Reading a nanobody interface on nucleoside 2-deoxyribosyltransferase

The target is nucleoside 2-deoxyribosyltransferase from Desulfovibrio: MKIYIAASYKHLHAVRLFQQSLEGDLPGVEILDWTKLATPPADLTPAQRREWMDTDLSGEVFRFCEEACGRADLVVYFGQSGQDAGVEIGLARAAGVPVLGVLGPLEAPGLMLHGSVSLWVRDILEAWACIATLVCCIWREDPRPDFCASCVGEKICNMAPAAPGLEI
The binder is a nanobody, numbered straight along its chain, and this starting design is the first parent: QVQLQESGGGLVQPGGSLRLSCTASESILGIIEMGWYRQISGKERELVARIIIHGGATDYSDSVKGRFTITRDNTKNTVYLQMNSLKRGDTAVYYCNAYRPYNKEFEDIWGQGTQVTVSS

Predicted starting complex, target first:
């Protein structure tokens, strides 16, 4: 299961901890990890930051994130984030990739963000539990998986193209 | 390590009721599924009832459908098995199970078991 976290850089530490927890405990999880990629140097002027955006290095970062939104099995949105996360959610939606949204404490999503998210959860722990349930239902080869008719599975599976191991 | 503590077993007459409880030592939000299995003397351990912690979907063996009900209380880290209309054939050791991801595997965690005896 390929997972991409759409979040602003202000969530960096939370994103890293969440990704480490998913990879550490869940079998068959691959993180498409933007947190390991280059960032613009600190203390750039607006002009210098725009100049960095035209470099080959920043172009490589953009192509990674753009491609990851389309090739992920699940995109996770960490709220509240900025306009770049909104672009990433739009790319995932257009590619038919389901989006799991973690609602920010005071976040009020606009119409486009709200409608692009397949399922909203209230916090990161609920997001982790949701992902763990999906991995169990899709990637587990145990004879128990015929009960994967949970509310989570229905909402996410109905949004994505049918996953080979997940029938409703 | 997550530990499971069962309670509520005992002796009951046919047609009677019991309620089993299973409390986890940690939050059950990291657990995929909890359930009850039973071992009838001389047989293999069999599923009785299970519940997916996220979303609350339930599944029952055919032998207990309509008589047993599994529920959960996430705030108490506890699952319950309400057993009604008990039959002599329900006599068994009942085990609580939790199924969770740990260290890139899915593992089963078992309670010690509680005896349920249906006898006049």
């Amino acid at each position: 299961m390929k997972i991409y976290i759409a979040a602003s850089y202000k969530h960096l530490h939370a994103v890293r901890l969440f990704q480490q927890s998913l990879e550490g405990d869940l079998p068959g999880v691959e993180i498409l990890d933007w947190t390991k990629l280059a960032t613009p140097p600190a203390d750039l002027t607006p002009a210098q930051r725009r100049e960095w955006m035209d470099t080959d290095l920043s172009g490589e970062v953009f192509r990674f994130c753009e491609e990851a939104c389309g090739r992920a099995d699940l995109v996770v949105y960490f709220g509240q984030s900025g306009q770049d996360a909104g672009v990433e959610i739009g790319l995932a939606r257009a590619a038919g990739v389901p989006v799991l949204g973690v609602l920010g404490p005071l976040e009020a999503p606009g119409l486009m963000l709200h409608g692009s998210v397949s399922l909203w959860v209230r916090d990161i722990l609920e997001a982790w539990a949701c992902i763990a349930t999906l991995v169990c239902c899709i990637w587990r080869e145990d004879p128990r998986p015929d009960f994967c008719a949970s509310c989570v599975g229905e909402k996410i599976c109905n949004m994505a193209p049918a996953a080979p191991g997940l029938e409703i | 390590q997550v530990q499971l503590q069962e309670s509520g077993g005992g002796l009951v007459q046919p047609g009677g009721s019991l309620r089993l409880s299973c409390t986890a030592s940690e939050s059950i939000l990291g657990i995929i599924e909890m359930g009850w299995y039973r071992q009838i003397s001389g047989k293999e351990r069999e599923l009785v009832a299970r519940i997916i912690i996220h979303g609350g979907a339930t599944d029952y063996s055919d032998s207990v459908k309509g008589r047993f009900t599994i529920t959960r209380d996430n705030t108490k880290n506890t699952v319950y098995l309400q057993m009604n209309s008990l039959k002599r054939g329900d006599t068994a050791v009942y085990y609580c199970n939790a199924y969770r991801p740990y260290n890139k595997e899915f593992e089963d965690i078992w309670g010690q078991g509680t005896q349920v005896t249906v006898s006049s």
Structures and rankings alike are computed, not measured: every effect reported here rests on how a structure prediction model scores the interface.

Q: What happens to the parent with L29Y/Y99P/Y102N/D108S? In the binder, Leu29 packs on the target's Leu125, Tyr99 packs on Cys136, Arg140 and Arg144 and hydrogen-bonds to Arg140, Tyr102 grazes Asp25, and Asp108 forms a salt bridge with Arg144.

A: The variant ranks far lower, so the parent stays; only a higher-ranking variant replaces it. The model no longer places the binder with confidence, so no new contacts can be read. One likely factor is that proline lacks the aromatic ring and hydroxyl that Tyr99 brings to the arginines.

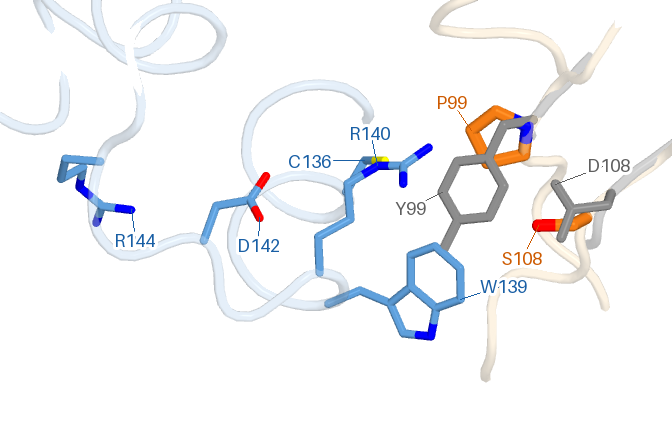
Y99P and D108S near the target's Cys136, Trp139, Arg140, Asp142 and Arg144, with the old side chain gray, the new one orange and target residues blue. In every panel, a dashed line is a polar contact in that particular model; a bond that most other predictions lack is treated as absent in the text.

Q: And G30A/P101Q? The binder's Gly30 only brushes the target's Trp128, while Pro101 packs on Leu26 and Trp128.

A: This too ranks far lower, and the predicted binding position is again uncertain. Perhaps a polar glutamine suits the greasy Leu26 and Trp128 less well than proline does.

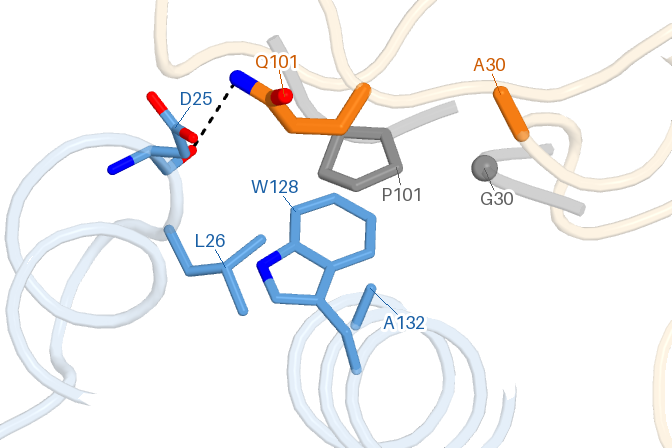
P101Q and G30A near the target's Asp25, Leu26, Trp128 and Ala132.

Q: Suppose the same proline becomes a greasy residue, in P101L/N103Y/F106T. Asn103 gives a backbone hydrogen bond to the target's Asp25, and Phe106 packs on Pro27, Val135, Cys136 and Arg140. How does the variant fare?

A: It ranks far lower than the parent, without a trustworthy pose. Threonine is small and has no ring, so it probably cannot fill Phe106's place, though the three mutations are not separated.

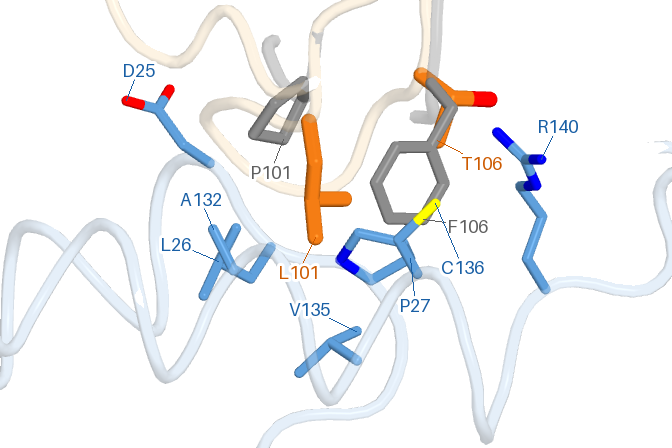
P101L and F106T, laid onto the earlier design's pose, near the target's Asp25, Leu26, Pro27, Ala132, Val135, Cys136 and Arg140.

Q: What of G30L/P101E, which puts a larger greasy side chain where Gly30 brushes Trp128, and an acid where Pro101 packs on Leu26 and Trp128?

A: Far lower is where it ranks, and its placement on the target is unreliable. A charged glutamate is probably a poor match for that greasy contact, but the effect of G30L is not isolated.

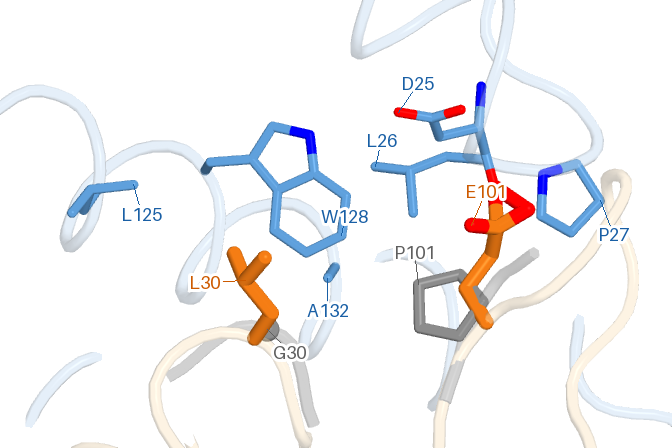
P101E and G30L near the target's Asp25, Leu26, Pro27, Leu125, Trp128 and Ala132.

Q: Now R50Q/K104Y. The binder's Arg50 packs on the target's Phe147 but sits close to Arg144, a like charge. Lys104 bonds backbone to backbone with Gly24 and Asp25. Does the variant gain?

A: No, it ranks lower, though not by the widest margin, and its pose is not confident. The parent's contacts do not explain this: R50Q removes a like-charge approach, and Lys104's listed bonds do not use its side chain.

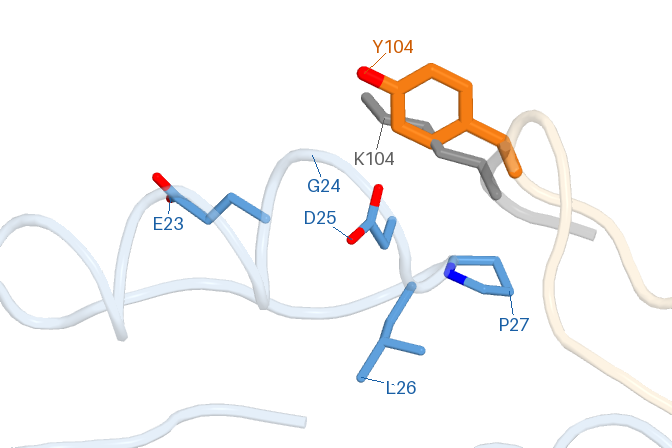
K104Y near the target's Glu23, Gly24, Asp25, Leu26 and Pro27.

Q: How about R50G/P101L/K104E, which alters the same arginine and lysine along with Pro101, the residue packed on Leu26 and Trp128?

A: The variant ranks far lower, and the model cannot settle where it sits. A glutamate at 104 may be repelled by the target's nearby Asp25, but the other two mutations could matter as much.

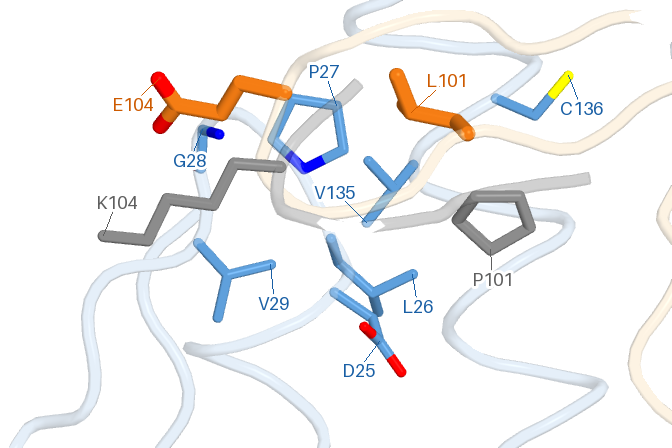
K104E and P101L, laid onto the earlier design's pose, near the target's Asp25, Leu26, Pro27, Gly28, Val29, Val135 and Cys136.

Q: Would L29W/A57P/F106L do better? Leu29 packs on the target's Leu125, Ala57 just reaches Ser150, and Phe106 packs on Pro27, Val135, Cys136 and Arg140.

A: It ranks lower than the parent, again with no dependable pose. Leucine keeps Phe106's greasy character but loses its ring, which may be part of the cost.

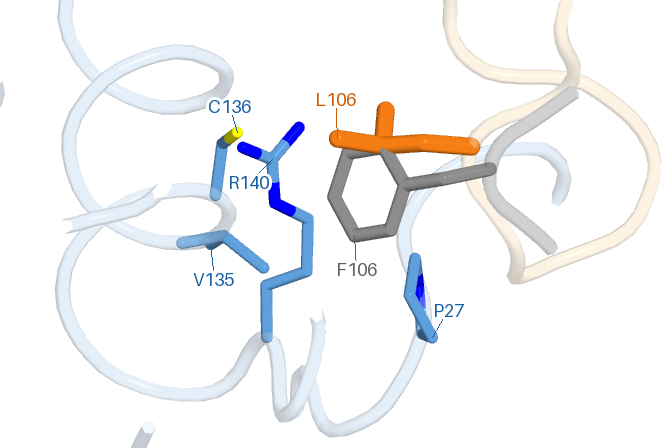
F106L, laid onto the earlier design's pose, near the target's Pro27, Val135, Cys136 and Arg140.

Q: What does G30P/R50W/Y102R/D108N do? Gly30 brushes Trp128, Arg50 packs on Phe147 near Arg144, Tyr102 grazes Asp25, and Asp108 holds its salt bridge with Arg144.

A: It ranks about level, so the parent stays. Here the pose is readable: Pro30 packs on the target's Trp128 and Ala129, Trp50 packs on Arg144 and Pro145, Arg102 still only grazes Asp25, and Asn108 scarcely meets Arg144. The binder's Glu33 gains a salt bridge with Arg140, while Tyr99 loses its hydrogen bond to Arg140 and its packing on Arg144, and Phe106 its packing on Arg140. Gains and losses may simply offset.

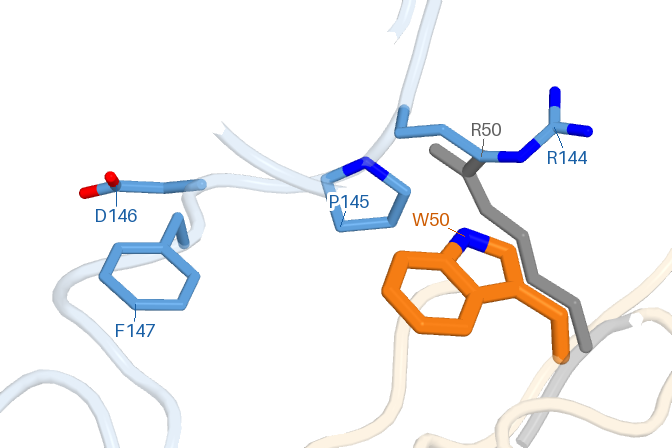
R50W near the target's Arg144, Pro145, Asp146 and Phe147.

Q: Consider L29I/P101H. Leu29 packs on Leu125 and Pro101 on Leu26 and Trp128. Are these swaps tolerated?

A: They are not: the variant ranks far lower and has no confident placement. Histidine is more polar than proline, which may hurt beside Leu26, though L29I cannot be cleared of blame.

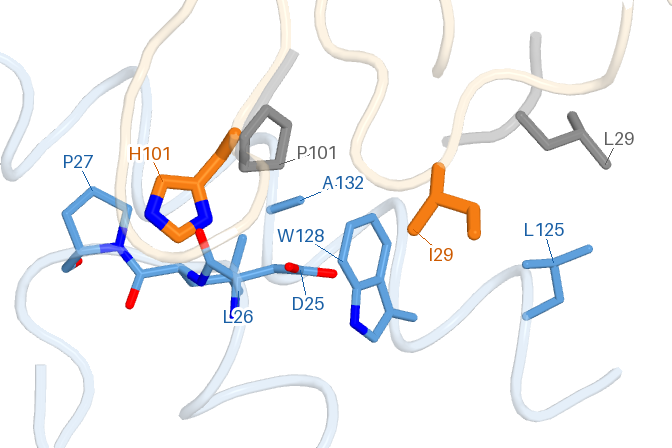
P101H and L29I, laid onto the earlier design's pose, near the target's Asp25, Leu26, Pro27, Leu125, Trp128 and Ala132.

Q: And L29I/R50Y/Y99D/D108E? Leu29 packs on Leu125, Arg50 on Phe147, and Tyr99 on Cys136, Arg140 and Arg144. D108E keeps the negative charge that pairs with Arg144.

A: This one ranks lower, and its contacts cannot be read with confidence. Aspartate has no aromatic ring to replace Tyr99's packing, a plausible but unisolated cause.

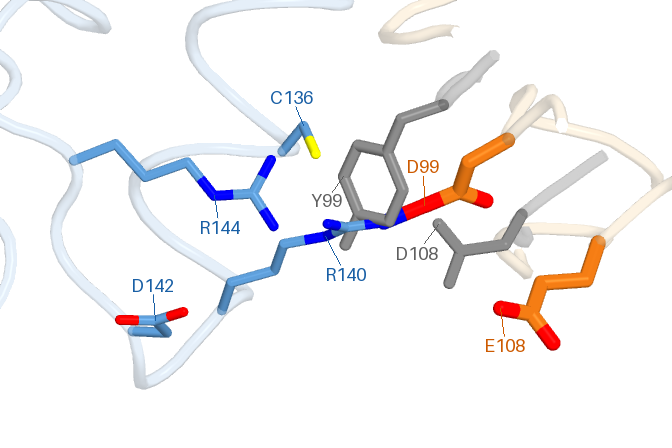
Y99D and D108E near the target's Cys136, Arg140, Asp142 and Arg144.

Q: What follows from L29M/I32F/N103D? Leu29 packs on Leu125, Ile32 packs on Ala132 and Cys136, and Asn103 gives its backbone hydrogen bond to Asp25.

A: The variant ranks far lower than the parent, with its position on the target left in doubt. Phenylalanine may be too bulky for the spot Ile32 fills, but any of the three mutations could contribute.

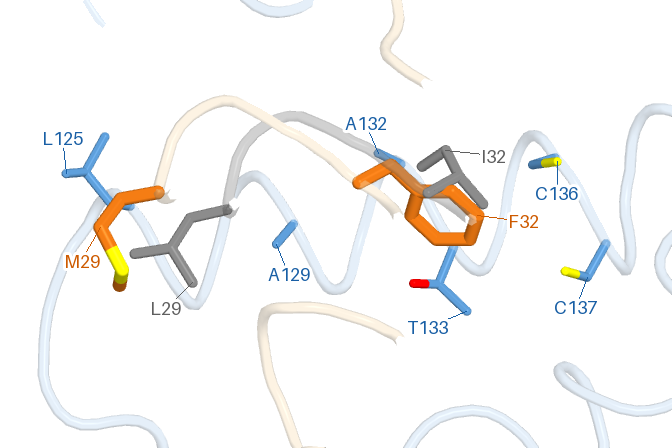
I32F and L29M near the target's Leu125, Ala129, Ala132, Thr133, Cys136 and Cys137.

Q: Try I32V/G55T. Ile32 packs on the target's Ala132 and Cys136, while Gly55 has no steady contact. What changes?

A: The variant ranks far higher and becomes the parent, carrying both mutations. Val32 packs on Ala132, Thr133 and Cys136, and Thr55 packs on Val152. Glu33 trades its salt bridge with Arg144 for one with Arg140; Arg50 gains a salt bridge with Asp142 but also nears Arg140; Tyr99 loses its hydrogen bond to Arg140 and its packing on Arg144. The slimmer valine may fit better, though G55T shares any credit.

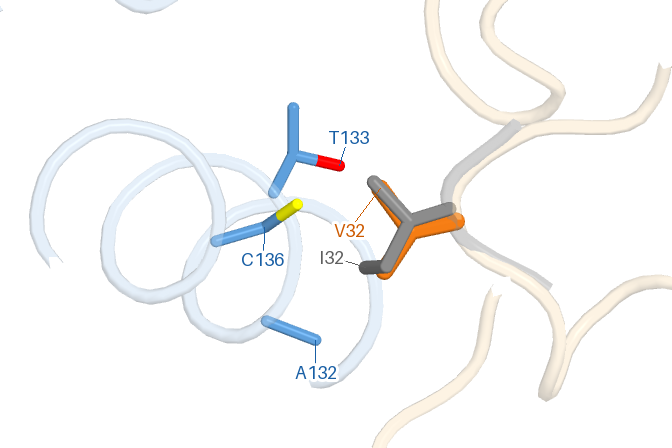
I32V near the target's Ala132, Thr133 and Cys136.

Q: With that parent, what does Y102A/N103S do? Tyr102 grazes Asp25, and Asn103 makes its backbone hydrogen bond to the same residue.

A: Nothing much: the two rank about level, and the parent stays. Ala102 still grazes Asp25, and Ser103 loses the hydrogen bond, keeping only slight contact with Gly24 and Asp25. Lys104 now packs on Leu26, which may make up for the loss.

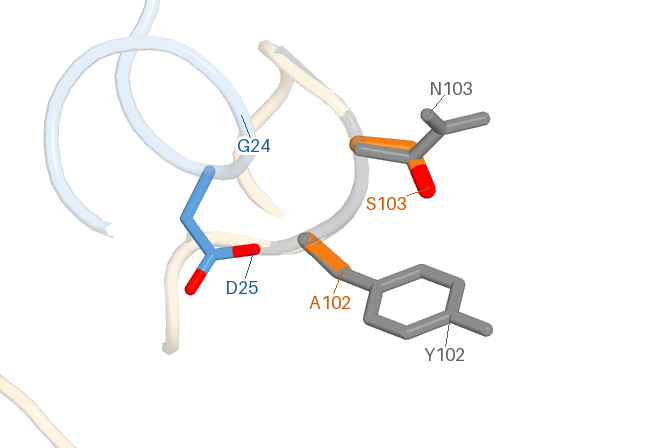
N103S and Y102A near the target's Gly24 and Asp25.

Q: Next, G30L/Y102R/K104G/E105R. Gly30 brushes Trp128, Tyr102 grazes Asp25, Lys104 bonds backbone to backbone with Gly24 and Asp25, and Glu105 lightly touches Asp25 and Pro27. Up or down?

A: Up: it ranks higher, and all four mutations pass into the new parent. Leu30 packs on the target's Leu125 and Trp128, Gly104 keeps both backbone bonds, and Arg102 and Arg105 touch only lightly. Leu29 again packs on Leu125, and Thr55 reaches Ile156. Glu33 returns from Arg140 to Arg144, while Arg50 leaves both Arg140 and Asp142. Leu30's greasy contact probably helps, but the set is not separated.

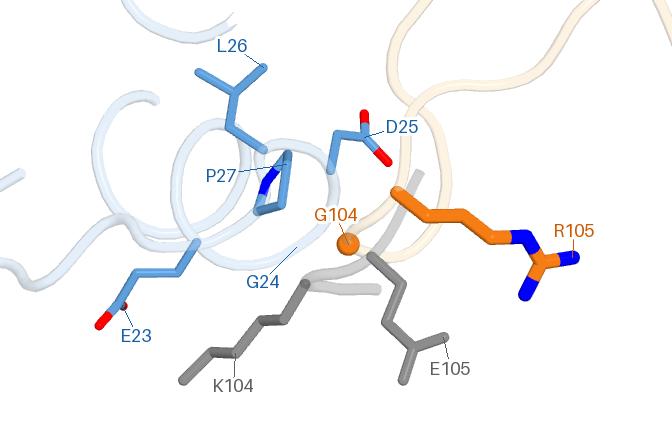
K104G and E105R near the target's Glu23, Gly24, Asp25, Leu26 and Pro27.

Q: What if I28L/L30G/H54V/R100Y is made on this parent? Ile28 and Arg100 have no steady contact, Leu30 packs on Leu125 and Trp128, and His54 packs on Cys130.

A: The variant ranks about level, so none of it is kept. Val54 packs on Ala129, Cys130 and Thr133, and Leu29 adds Ala129, but Gly30 only brushes Trp128. Leu28 and Tyr100 still touch nothing steadily. The wider contact at 54 may be offset by the loss at 30.

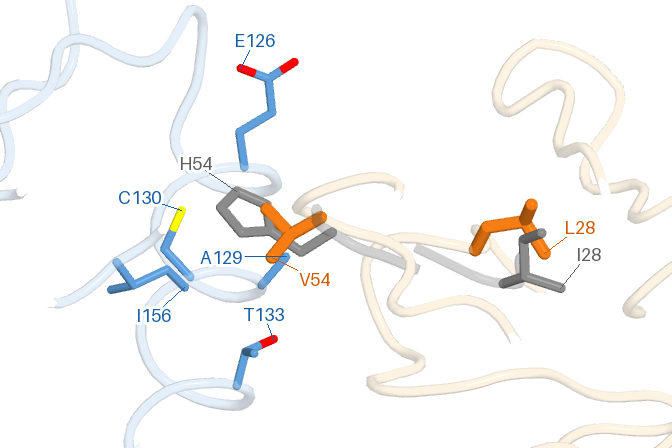
H54V and I28L near the target's Glu126, Ala129, Cys130, Thr133 and Ile156.

Q: Now I28L/M34V/H54V, with Leu30 and Arg100 left alone. Neither Ile28 nor Met34 has a steady target contact, and His54 packs on Cys130. Where does it land?

A: It ranks higher and becomes the parent with all three mutations. Val54 again packs on Ala129, Cys130 and Thr133, and Leu29 on Ala129; residues 28 and 34 still make no steady contact. Glu33 now pairs with both Arg140 and Arg144, though Arg50 nears Arg140. Leu30 loses Leu125, Thr55 loses Ile156, and Asn97 loses a hydrogen bond to Arg144. Valine's greasy side chain probably suits the patch at 54, but M34V's share is unknown.

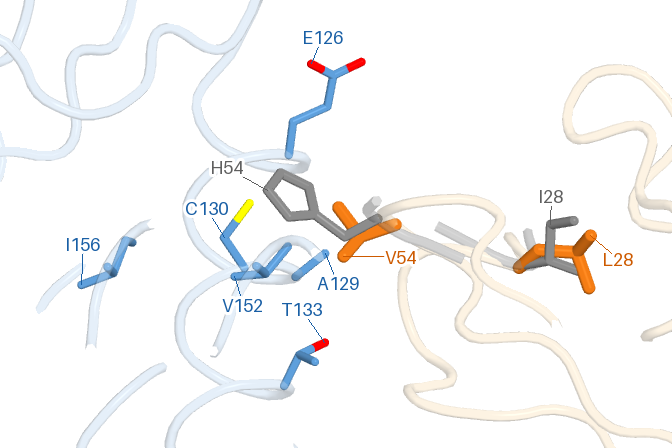
H54V and I28L near the target's Glu126, Ala129, Cys130, Thr133, Val152 and Ile156.

Q: Finally, E33W/T55M/R102N/R105Y. Glu33 forms salt bridges with Arg140 and Arg144 and packs on Phe147, Thr55 packs on Cys151, and Arg102 and Arg105 touch the Asp25 region lightly. Does this improve the parent?

A: It ranks far lower, and the parent stands. Trp33 packs on Cys136 and Pro145, Met55 moves to Thr133, and Asn102 and Tyr105 still touch only lightly. Asn103's backbone bond to Asp25 is gone, as is Arg50's approach to Arg140. Losing Glu33's negative charge opposite two arginines is the likeliest cause, though not an isolated one.

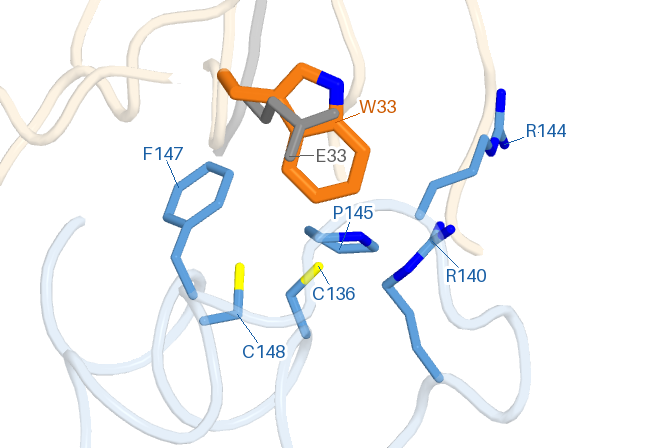
E33W near the target's Cys136, Arg140, Arg144, Pro145, Phe147 and Cys148.

The overall best is therefore the parent that carries I28L/G30L/I32V/M34V/H54V/G55T/Y102R/K104G/E105R, and it ranks far higher than the starting design: QVQLQESGGGLVQPGGSLRLSCTASESLLLIVEVGWYRQISGKERELVARIIIVTGATDYSDSVKGRFTITRDNTKNTVYLQMNSLKRGDTAVYYCNAYRPRNGRFEDIWGQGTQVTVSS

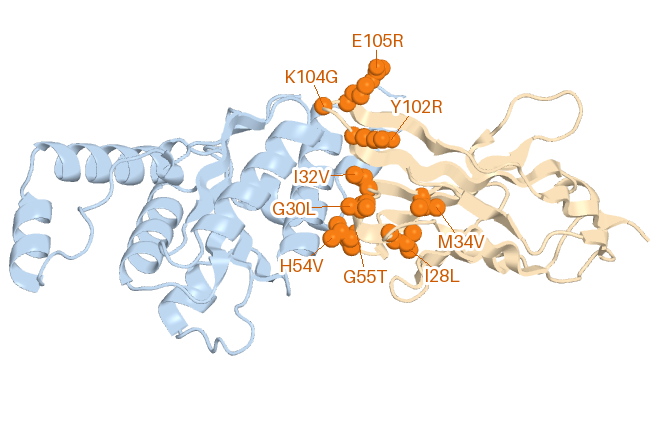
The whole final complex, target pale blue and binder pale orange, with side chains that differ from the start as orange spheres.

So what does this target want from a binder? The predictions favor a greasy surface flanked by charge. Pro101, against Leu26 and Trp128, looks most worth keeping: every variant that replaces it, whether with a polar, acidic or greasy residue, ranks far lower, though never as a single mutation. Leu29 and Phe106 also look best left alone, since every variant that changes them ranks lower. Valine suits positions 32 and 54, where compact greasy side chains meet the helix around Ala129 to Cys136; phenylalanine at 32 appears in a variant that falls far.

Facing Arg140 and Arg144, the predictions favor a negative charge at Glu33 and the aromatic ring of Tyr99. Asp108 is less clear, since asparagine there appears in a level variant. Arg50 is also unsettled: tryptophan comes out level, while glutamine, glycine and tyrosine appear only in lower-ranking sets. Near Gly24 and Asp25, position 104 works through its backbone, so glycine is acceptable, whereas an added acid is best avoided. Because mutations came in groups, these are leanings to test one at a time, and whether the design really binds remains unknown.